The target is a chemokine interleukin-8-like domain-containing protein from Otophysi.

Target sequence: MSTAAAALLLFTAVFWGKTEAFSDDALDCCLSTSGQLVPRHIVVSYMVQSQDTGCSLSATVFITRKGKRLCSPPPEHKAYPWVAKLIAHLEKLQEKQHNKRQ

Starting nanobody, numbered sequentially along the chain: EVQLVESGGGLVQPGGSLRLSCAASGFTFDSDTIIGWVRRAPGKGEELVAYLIGRGEITDYADSVKGRFTISADISKNTAYLQMNSLRVEDTAVYYCAKFDFDGGLPHMHWGQGTLVTVSS

Co-folded model of the target and the binder:
């Protein structure tokens, strides 16, 4: 039993274990947002971040056709009602695609 | 370095037409280019009335202007246009040409100085 081998395993486990401990929620959180309008044709999906998802900032993350993440205000922000409208548009598109498959 | 210069605004009667131009410099239109027209009326927020993607392969319009406005581009002149037909009093606004930039994860727009469109009888 080697203390050097145990220390190496603990160091490597901590290093690789950070992927689960530092899940994409913590590393991929928006740190700020922009209130600029996002054209609907460039986005394909969205997610909402908040303290409930492990992020300190409430925001909407729009995912573009090219896979880029755009950091926009949360849908409840009264100064930016376009965010909720874009979310509703994306949900309609998802519903149409689901109905077509059925 | 990106510059957008709008022109073509003016006074017109309801039902009339205007064509706005947006002369661009500091970039060329490519497949990732997004150019739009945003209008702002007194006491109202901004409205994205039309945009095009690429060299015009994709276009979209606000519901308020569909069927009346057409966005296009002339690549050889590095210029985008907004053809506005069947104009109404509620179309009165300052119209801004905008280039959308989404590099870096925060939406950003490059703006022109705007051109005033007044629709009144």
């Amino acid at each position: 039993m080697s203390t050097a081998a145990a220390a190496l395993l603990l160091f490597t486990a901590v290093f690789w274990g950070k992927t689960e401990a530092f899940s994409d929620d913590a590393l991929d959180c928006c740190l700020s947002t922009s209130g600029q309008l996002v054209p609907r044709h460039i986005v394909v999906s969205y997610m909402v971040q908040s303290q409930d998802t492990g992020c300190s900032l409430s925001a909407t993350v729009f995912i573009t056709r090219k896979g880029k993440r755009l950091c926009s205000p949360p849908p409840e922000h009264k100064a930016y009602p376009w965010v909720a409208k874009l979310i509703a548009h994306l949900e309609k598109l998802q519903e149409k695609q689901h109905n077509k498959r059925q | 370095e990106v510059q957008l210069v709008e022109s073509g605004g003016g006074l017109v009667q309801p039902g009339g037409s205007l064509r706005l131009s947006c002369a661009a410099s500091g970039f060329t239109f490519d497949s990732d280019t997004i150019i739009g027209w945003v209008r702002r009326a007194p006491g109202k927020g901004e409205e994205l009335v039309a945009y095009l993607i690429g060299r015009g392969e994709i276009t979209d319009y606000a519901d308020s202007v569909k069927g009346r406005f057409t966005i296009s581009a002339d690549i050889s002149k590095n210029t985008a246009y907004l053809q506005m037909n069947s104009l109404r009093v509620e179309d009165t606004a300052v119209y801004y040409c905008a280039k959308f930039d989404f590099d870096g994860g925060l939406p950003h727009m490059h703006w022109g100085q705007g051109t005033l469109v007044t629709v009144s009888s």

All structures and outcomes here are computed predictions about the binding interface, and none has been measured.

## Step 1: Positions 34 and 108

The starting design is our first reference, and with no reliable placement on the target, it has no contacts to report. Hypothetically, would replacing I with T at position 34 in CDR1 and H with N at position 108 in CDR3 make it bind worse or better?

Neither, according to the prediction. The more polar pair leaves the placement unresolved, and we keep the reference.

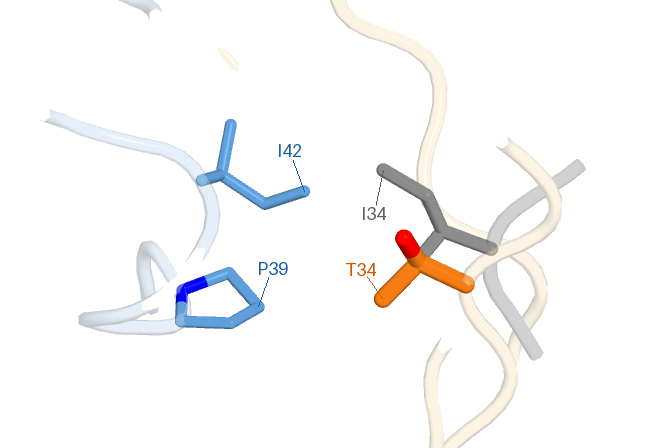
I to T at position 34 with target P39 and I42, showing the old side chain in gray, the new one in orange and the target's residues in blue. These views use one predicted model apiece and draw its polar contacts as dashes; the discussion ignores those that don't recur across predictions.

## Step 2: Position 51

Is binding lost with Y to Q at position 51, which trades an aromatic ring in CDR2 for a flexible amide?

Yes, predicted binding declines, so Y51 stays. Neither version docks convincingly, which leaves no contacts to explain the drop.

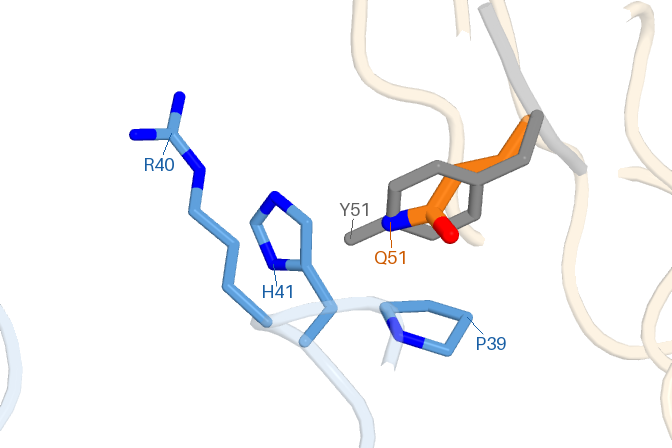
Y to Q at position 51, with target P39, R40 and H41.

## Step 3: Position 107

Proline restricts the backbone around it. Would P to T at position 107, in CDR3, hurt how this binder sticks to the target?

No, it likely has no real effect here. The nanobody still has no dependable position on the target, and the reference is unchanged.

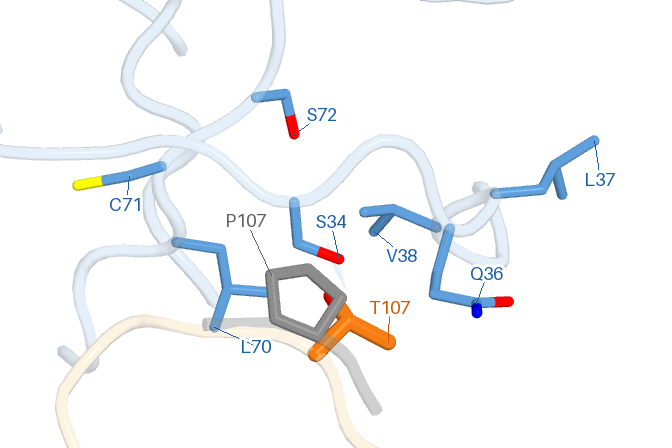
P to T at position 107, with target residues including S34, Q36, V38 and L70.

## Step 4: Position 53

Is the interaction likely to be reinforced by I to Q at position 53, a polar replacement for a hydrophobic CDR2 residue?

No, it is likely left as is. The binding mode remains uncertain, and I53 stays.

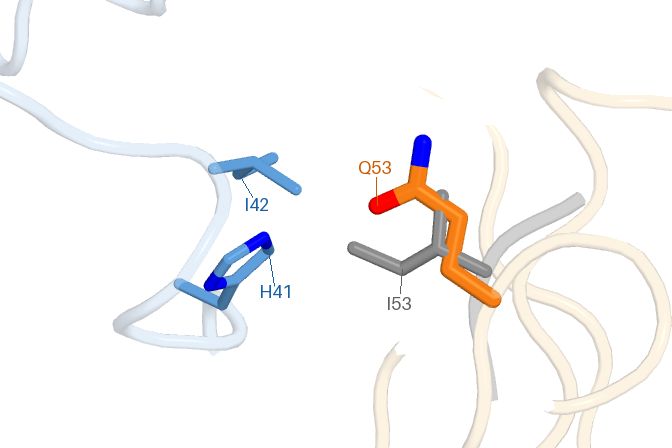
I to Q at position 53, with target H41 and I42.

## Step 5: Positions 34 and 107

Is binding preserved, improved or reduced following I to R at position 34 and P to E at position 107?

It is predicted to be reduced. Charged side chains are costly to bury without a partner, but with no trustworthy complex we can't tell whether that applies to either one. Neither is kept.

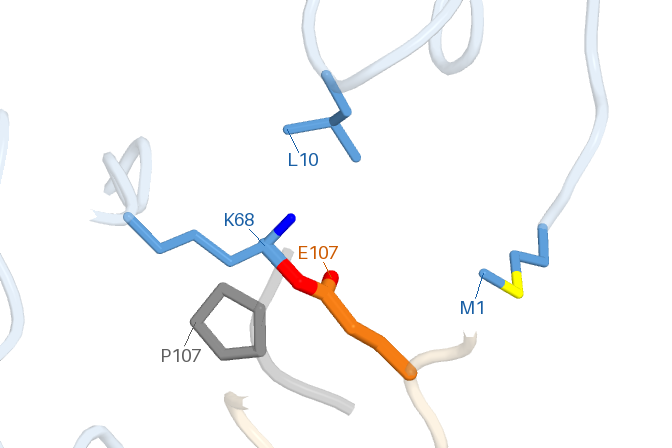
P to E at position 107, with the old binder laid onto the new pose and target M1, L10 and K68 drawn.

## Step 6: Positions 51 and 100

Y to S at position 51 removes a ring from CDR2, while F to W at position 100 enlarges one in CDR3. Neither old residue has contacts we can trust. Would the pair make this binder worse or better?

Far better, the prediction says, and this becomes the reference. The nanobody now settles into a defined position. Its W100 rests against target P39 and hydrogen-bonds to the backbone of target L37, while its S51 just grazes target P39 and H41.

Tryptophan has a ring NH that phenylalanine lacks, so it may anchor the loop by packing and donating a hydrogen bond at once. The small serine may also make room for CDR2. Since they arrive together, neither gets sole credit.

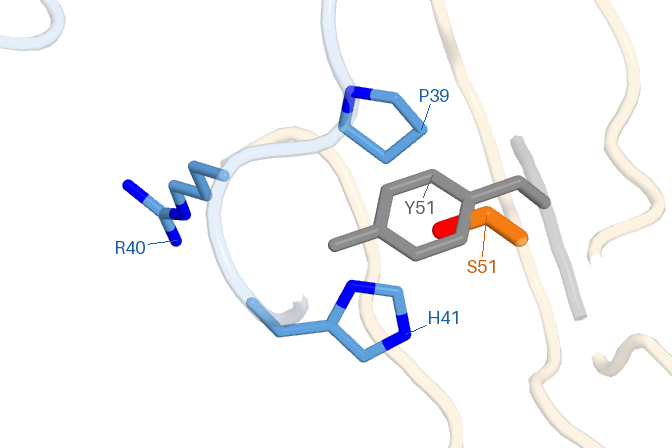
Y to S at position 51, with target P39, R40 and H41.

## Step 7: Positions 105 and 107

Binder G105 makes a backbone-to-backbone hydrogen bond with target C71. Binder P107 lies against target V38 and L70, and its backbone bonds to target S34. Is binding lost with G to Y at position 105 and P to L at position 107?

Yes, it is expected to decline, and both replacements are dropped. The contacts don't readily explain why. L107 keeps proline's partners, and Y105 keeps the backbone bond while adding a hydrogen bond to target D28 and packing against target R69 and C71. Nearby, binder F102 leaves target I42 and picks up T64. The extra bulk may shift the loop at a cost that the added contacts don't repay.

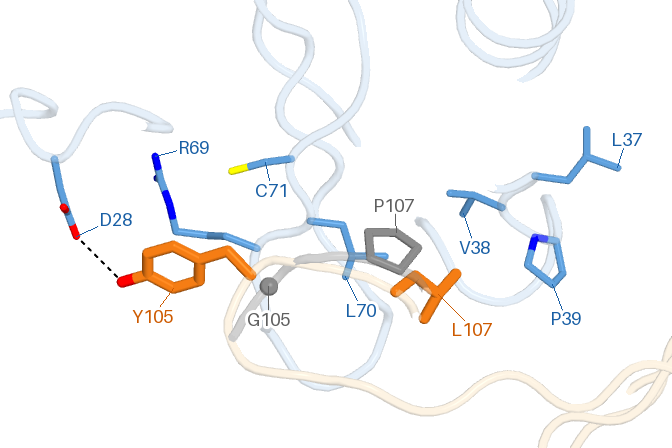
G to Y at position 105 and P to L at position 107, with target residues including D28, V38, R69, L70 and C71.

## Step 8: Position 109

In the binder's CDR3, M109 leans on target Q36. Is the interaction likely to be reinforced by M to I at position 109?

Yes, it is likely reinforced, and I109 joins the reference. It touches the same Q36, so no new partner accounts for the gain. Isoleucine branches at the beta carbon, right beside the backbone, and is less flexible than methionine, which may steady this stretch of the loop.

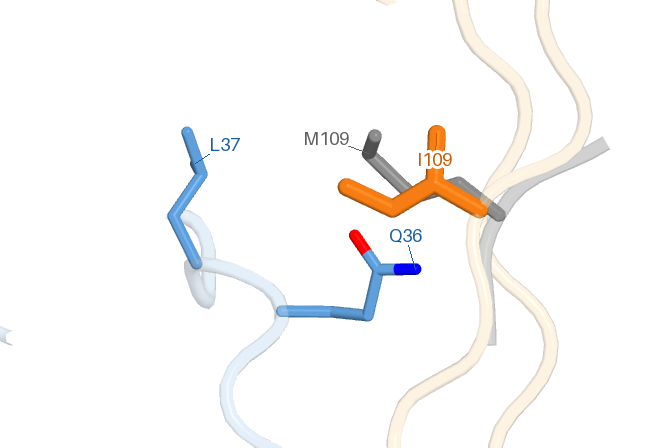
M to I at position 109, with target Q36 and L37.

## Step 9: An isomer at position 109

With binder I109 sitting against target Q36, would I to L at position 109 hurt how the binder sticks?

Yes, it is predicted to hurt a great deal, so I109 stays. Leucine also meets Q36 and has the same atoms as isoleucine, but its branch is one carbon farther out. Both methionine and leucine rank below isoleucine, which suggests that shape near the backbone matters beyond hydrophobicity alone.

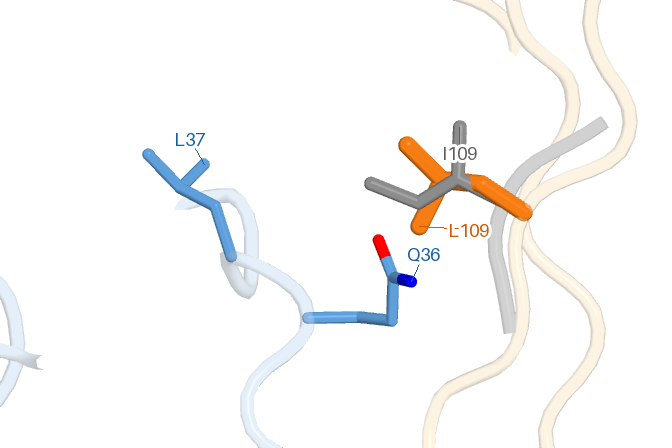
I to L at position 109, with target Q36 and L37.

## Step 10: Back to position 107

Binder P107 now nestles against target S34, V38 and L70, with its backbone bonded to S34. Is binding preserved, improved or reduced following P to T at position 107?

It is improved in the prediction, and T107 enters the reference. It keeps the backbone bond, but packs against target Q36 in place of proline's partners. Threonine may let the loop relax into a better fit along this segment.

The same replacement makes no real difference in step 3. A replacement's value depends on its surroundings, and this one probably needs an established interface to refine.

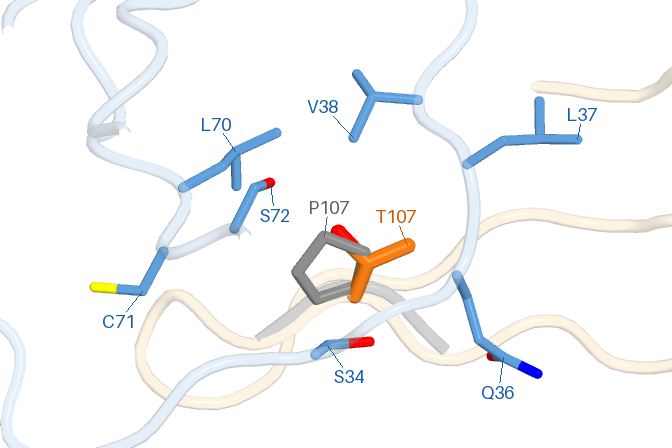
P to T at position 107, with target residues including S34, Q36, V38 and L70.

## Step 11: Positions 32 and 100

Binder D32, in CDR1, forms a salt bridge with target K66, and binder W100 engages target P39 and the L37 backbone. Hypothetically, would D to E at position 32 and W to Y at position 100 make binding worse or better?

Far worse, by the prediction, and the reference stands. E32 loses the salt bridge and only brushes target K66 and K68. Y100 still covers P39 but loses the hydrogen bond to L37.

Both replacements look conservative, yet each moves a polar group, and these bonds probably need the original reach and angle. We can't separate the two costs.

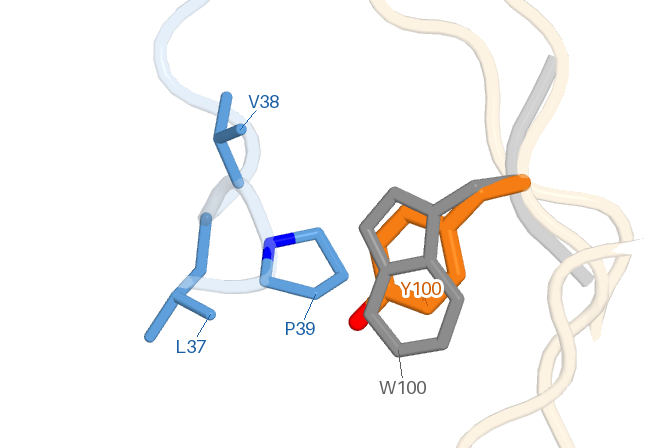
W to Y at position 100, with target L37, V38 and P39.

## Step 12: Positions 53 and 106

Binder I53 presses against target H41 and I42, and binder L106 against target T33 and S34. Is binding lost with I to Y at position 53 and L to T at position 106?

Yes, modelled binding falls sharply, so neither is carried forward. Y53 retains both partners and also reaches target R65, while T106 has no consistent contact with the target. Threonine may be too short to do leucine's job, though an awkward fit of the tyrosine could also contribute.

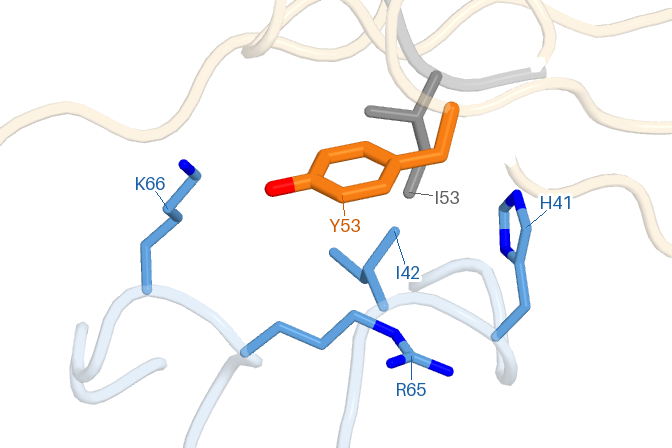
I to Y at position 53, with target H41, I42, R65 and K66.

## Step 13: A methyl group at position 51

In the current reference, binder S51 hydrogen-bonds to target H41. Would S to T at position 51 hurt the binder's hold?

No, there is likely no real effect, and we keep S51. Threonine preserves the hydrogen bond and adds packing against target P39 and H41, while binder D60 stops packing against target R40. The gain and loss may cancel, and either small hydroxyl side chain seems to suit the site.

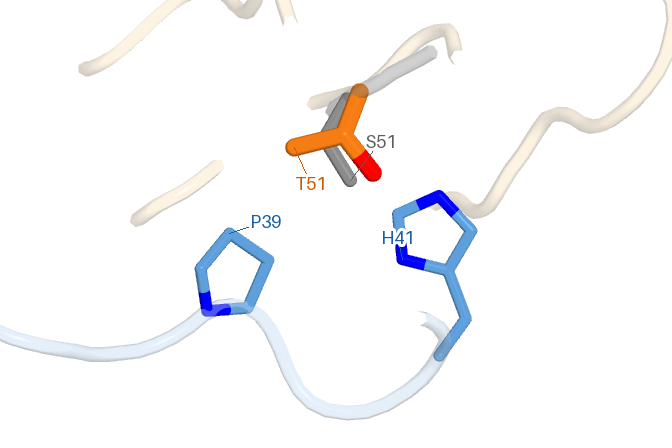
S to T at position 51, with target P39 and H41.

## Step 14: A hydroxyl at position 109

Binder I109 both rests on target Q36 and hydrogen-bonds to it through its own backbone. Is the interaction likely to be reinforced by I to T at position 109?

No, it is likely undermined, and I109 remains. T109 makes a hydrogen bond to Q36 but no longer packs against it, and binder I58 loses its contact with target H41. Threonine shares isoleucine's beta branch but is smaller and polar. Taken with methionine and leucine, this suggests that the position favors branching and nonpolar bulk together.

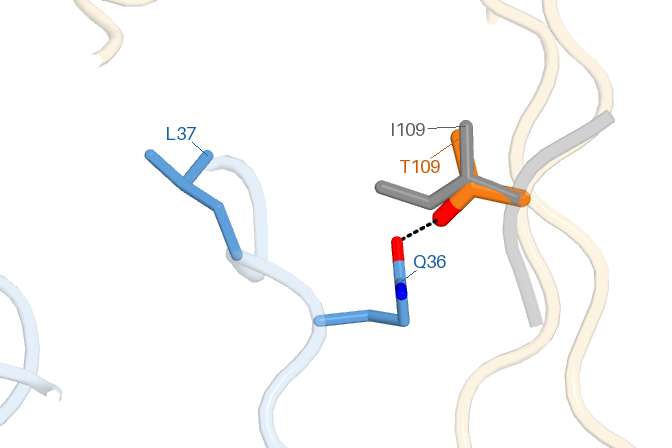
I to T at position 109, with target Q36 and L37.

## Step 15: Positions 51 and 107

Binder S51 bonds to target H41, while binder T107 touches target Q36 and makes a backbone bond to S34. Is binding preserved, improved or reduced following S to Y at position 51 and T to A at position 107?

Computed binding is reduced, so the reference holds. Y51 lies against target P39 and H41 and hydrogen-bonds to both the side chain and backbone of H41. However, binder I53 loses its packing against target H41 and I42, as does binder D60 against target R40. A107 keeps the backbone bond but no longer reaches Q36.

Tyrosine may be crowding out its neighbors, alanine may be too small, or both.

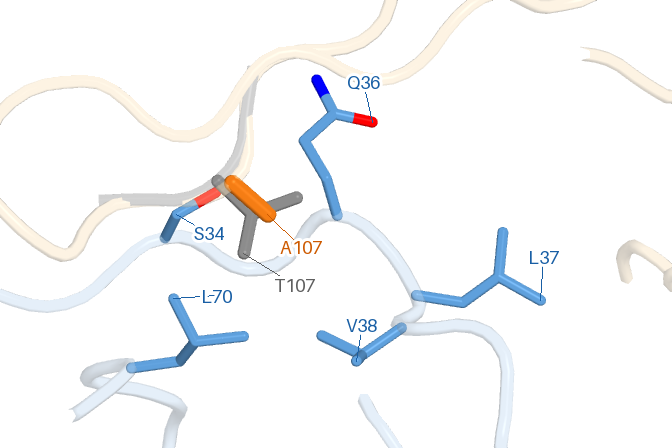
T to A at position 107, with target S34, Q36, L37, V38 and L70.

## Step 16: Positions 53 and 100

Binder I53 covers target H41 and I42, and binder W100 holds target P39 and the L37 backbone. Would I to Q at position 53 and W to V at position 100 make this binder worse or better?

The prediction is far worse, and neither is kept. The nanobody can no longer be placed reliably, so there are no new contacts to read. Valine has neither tryptophan's broad ring nor its NH, and glutamine is a less natural partner for target I42, so either replacement could contribute.

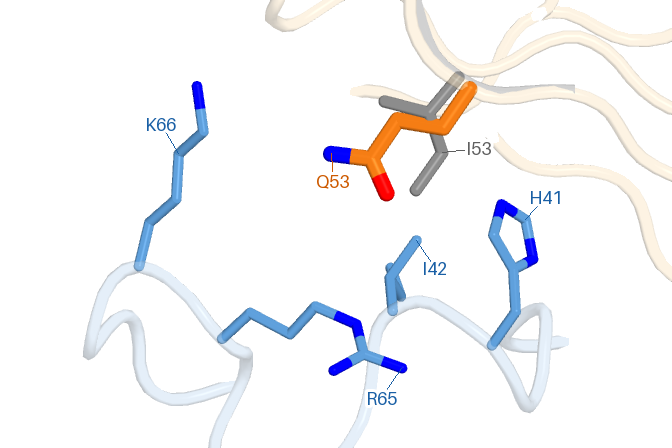
I to Q at position 53, with target H41, I42, R65 and K66.

## What this target wants

The best design in the series is the reference from step 10. It carries Y to S at position 51, F to W at position 100, P to T at position 107 and M to I at position 109. It ranks far above the start, and its interface is predicted with moderate confidence.

Final sequence: EVQLVESGGGLVQPGGSLRLSCAASGFTFDSDTIIGWVRRAPGKGEELVASLIGRGEITDYADSVKGRFTISADISKNTAYLQMNSLRVEDTAVYYCAKWDFDGGLTHIHWGQGTLVTVSS

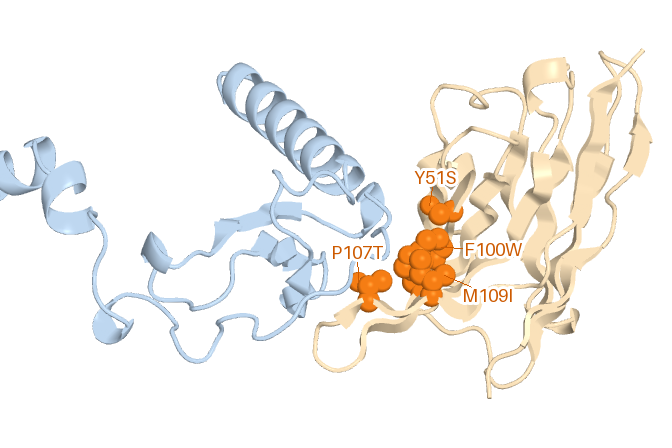
The whole final complex, with the target in pale blue, the binder in pale orange and the side chains that differ from the start as orange spheres.

The predictions favor a binder that follows the target from T33 to I42 and also reaches its K68 to C71 strand. In CDR3, that means tryptophan at 100 for target P39 and the L37 backbone, leucine at 106 for target T33 and S34, and threonine at 107 with isoleucine at 109 around target Q36. Binder F102 spans target I42, K68 and L70, while binder G105 pairs with the backbone of target C71.

Around the target's short helix, the favored binder has a small hydroxyl side chain at 51 and isoleucines at 34, 53 and 58 against target H41 or I42. Its framework L48 covers target L37 and P39, and its D32 and D60 form salt bridges with target K66 and R40, respectively. The binder's own K66 also sits near target R40, a possible repulsion that, like the contacts at 48, 58, 60 and 102, no step tests directly.

The predictions argue against methionine, threonine and especially leucine at 109. On the less direct evidence of paired replacements, they also disfavor giving up W100, lengthening D32, shortening L106, or putting large rings at 51, 53 or 105. Side chains that fit without disturbing their neighbors tend to fare better here than those that simply touch more of the target.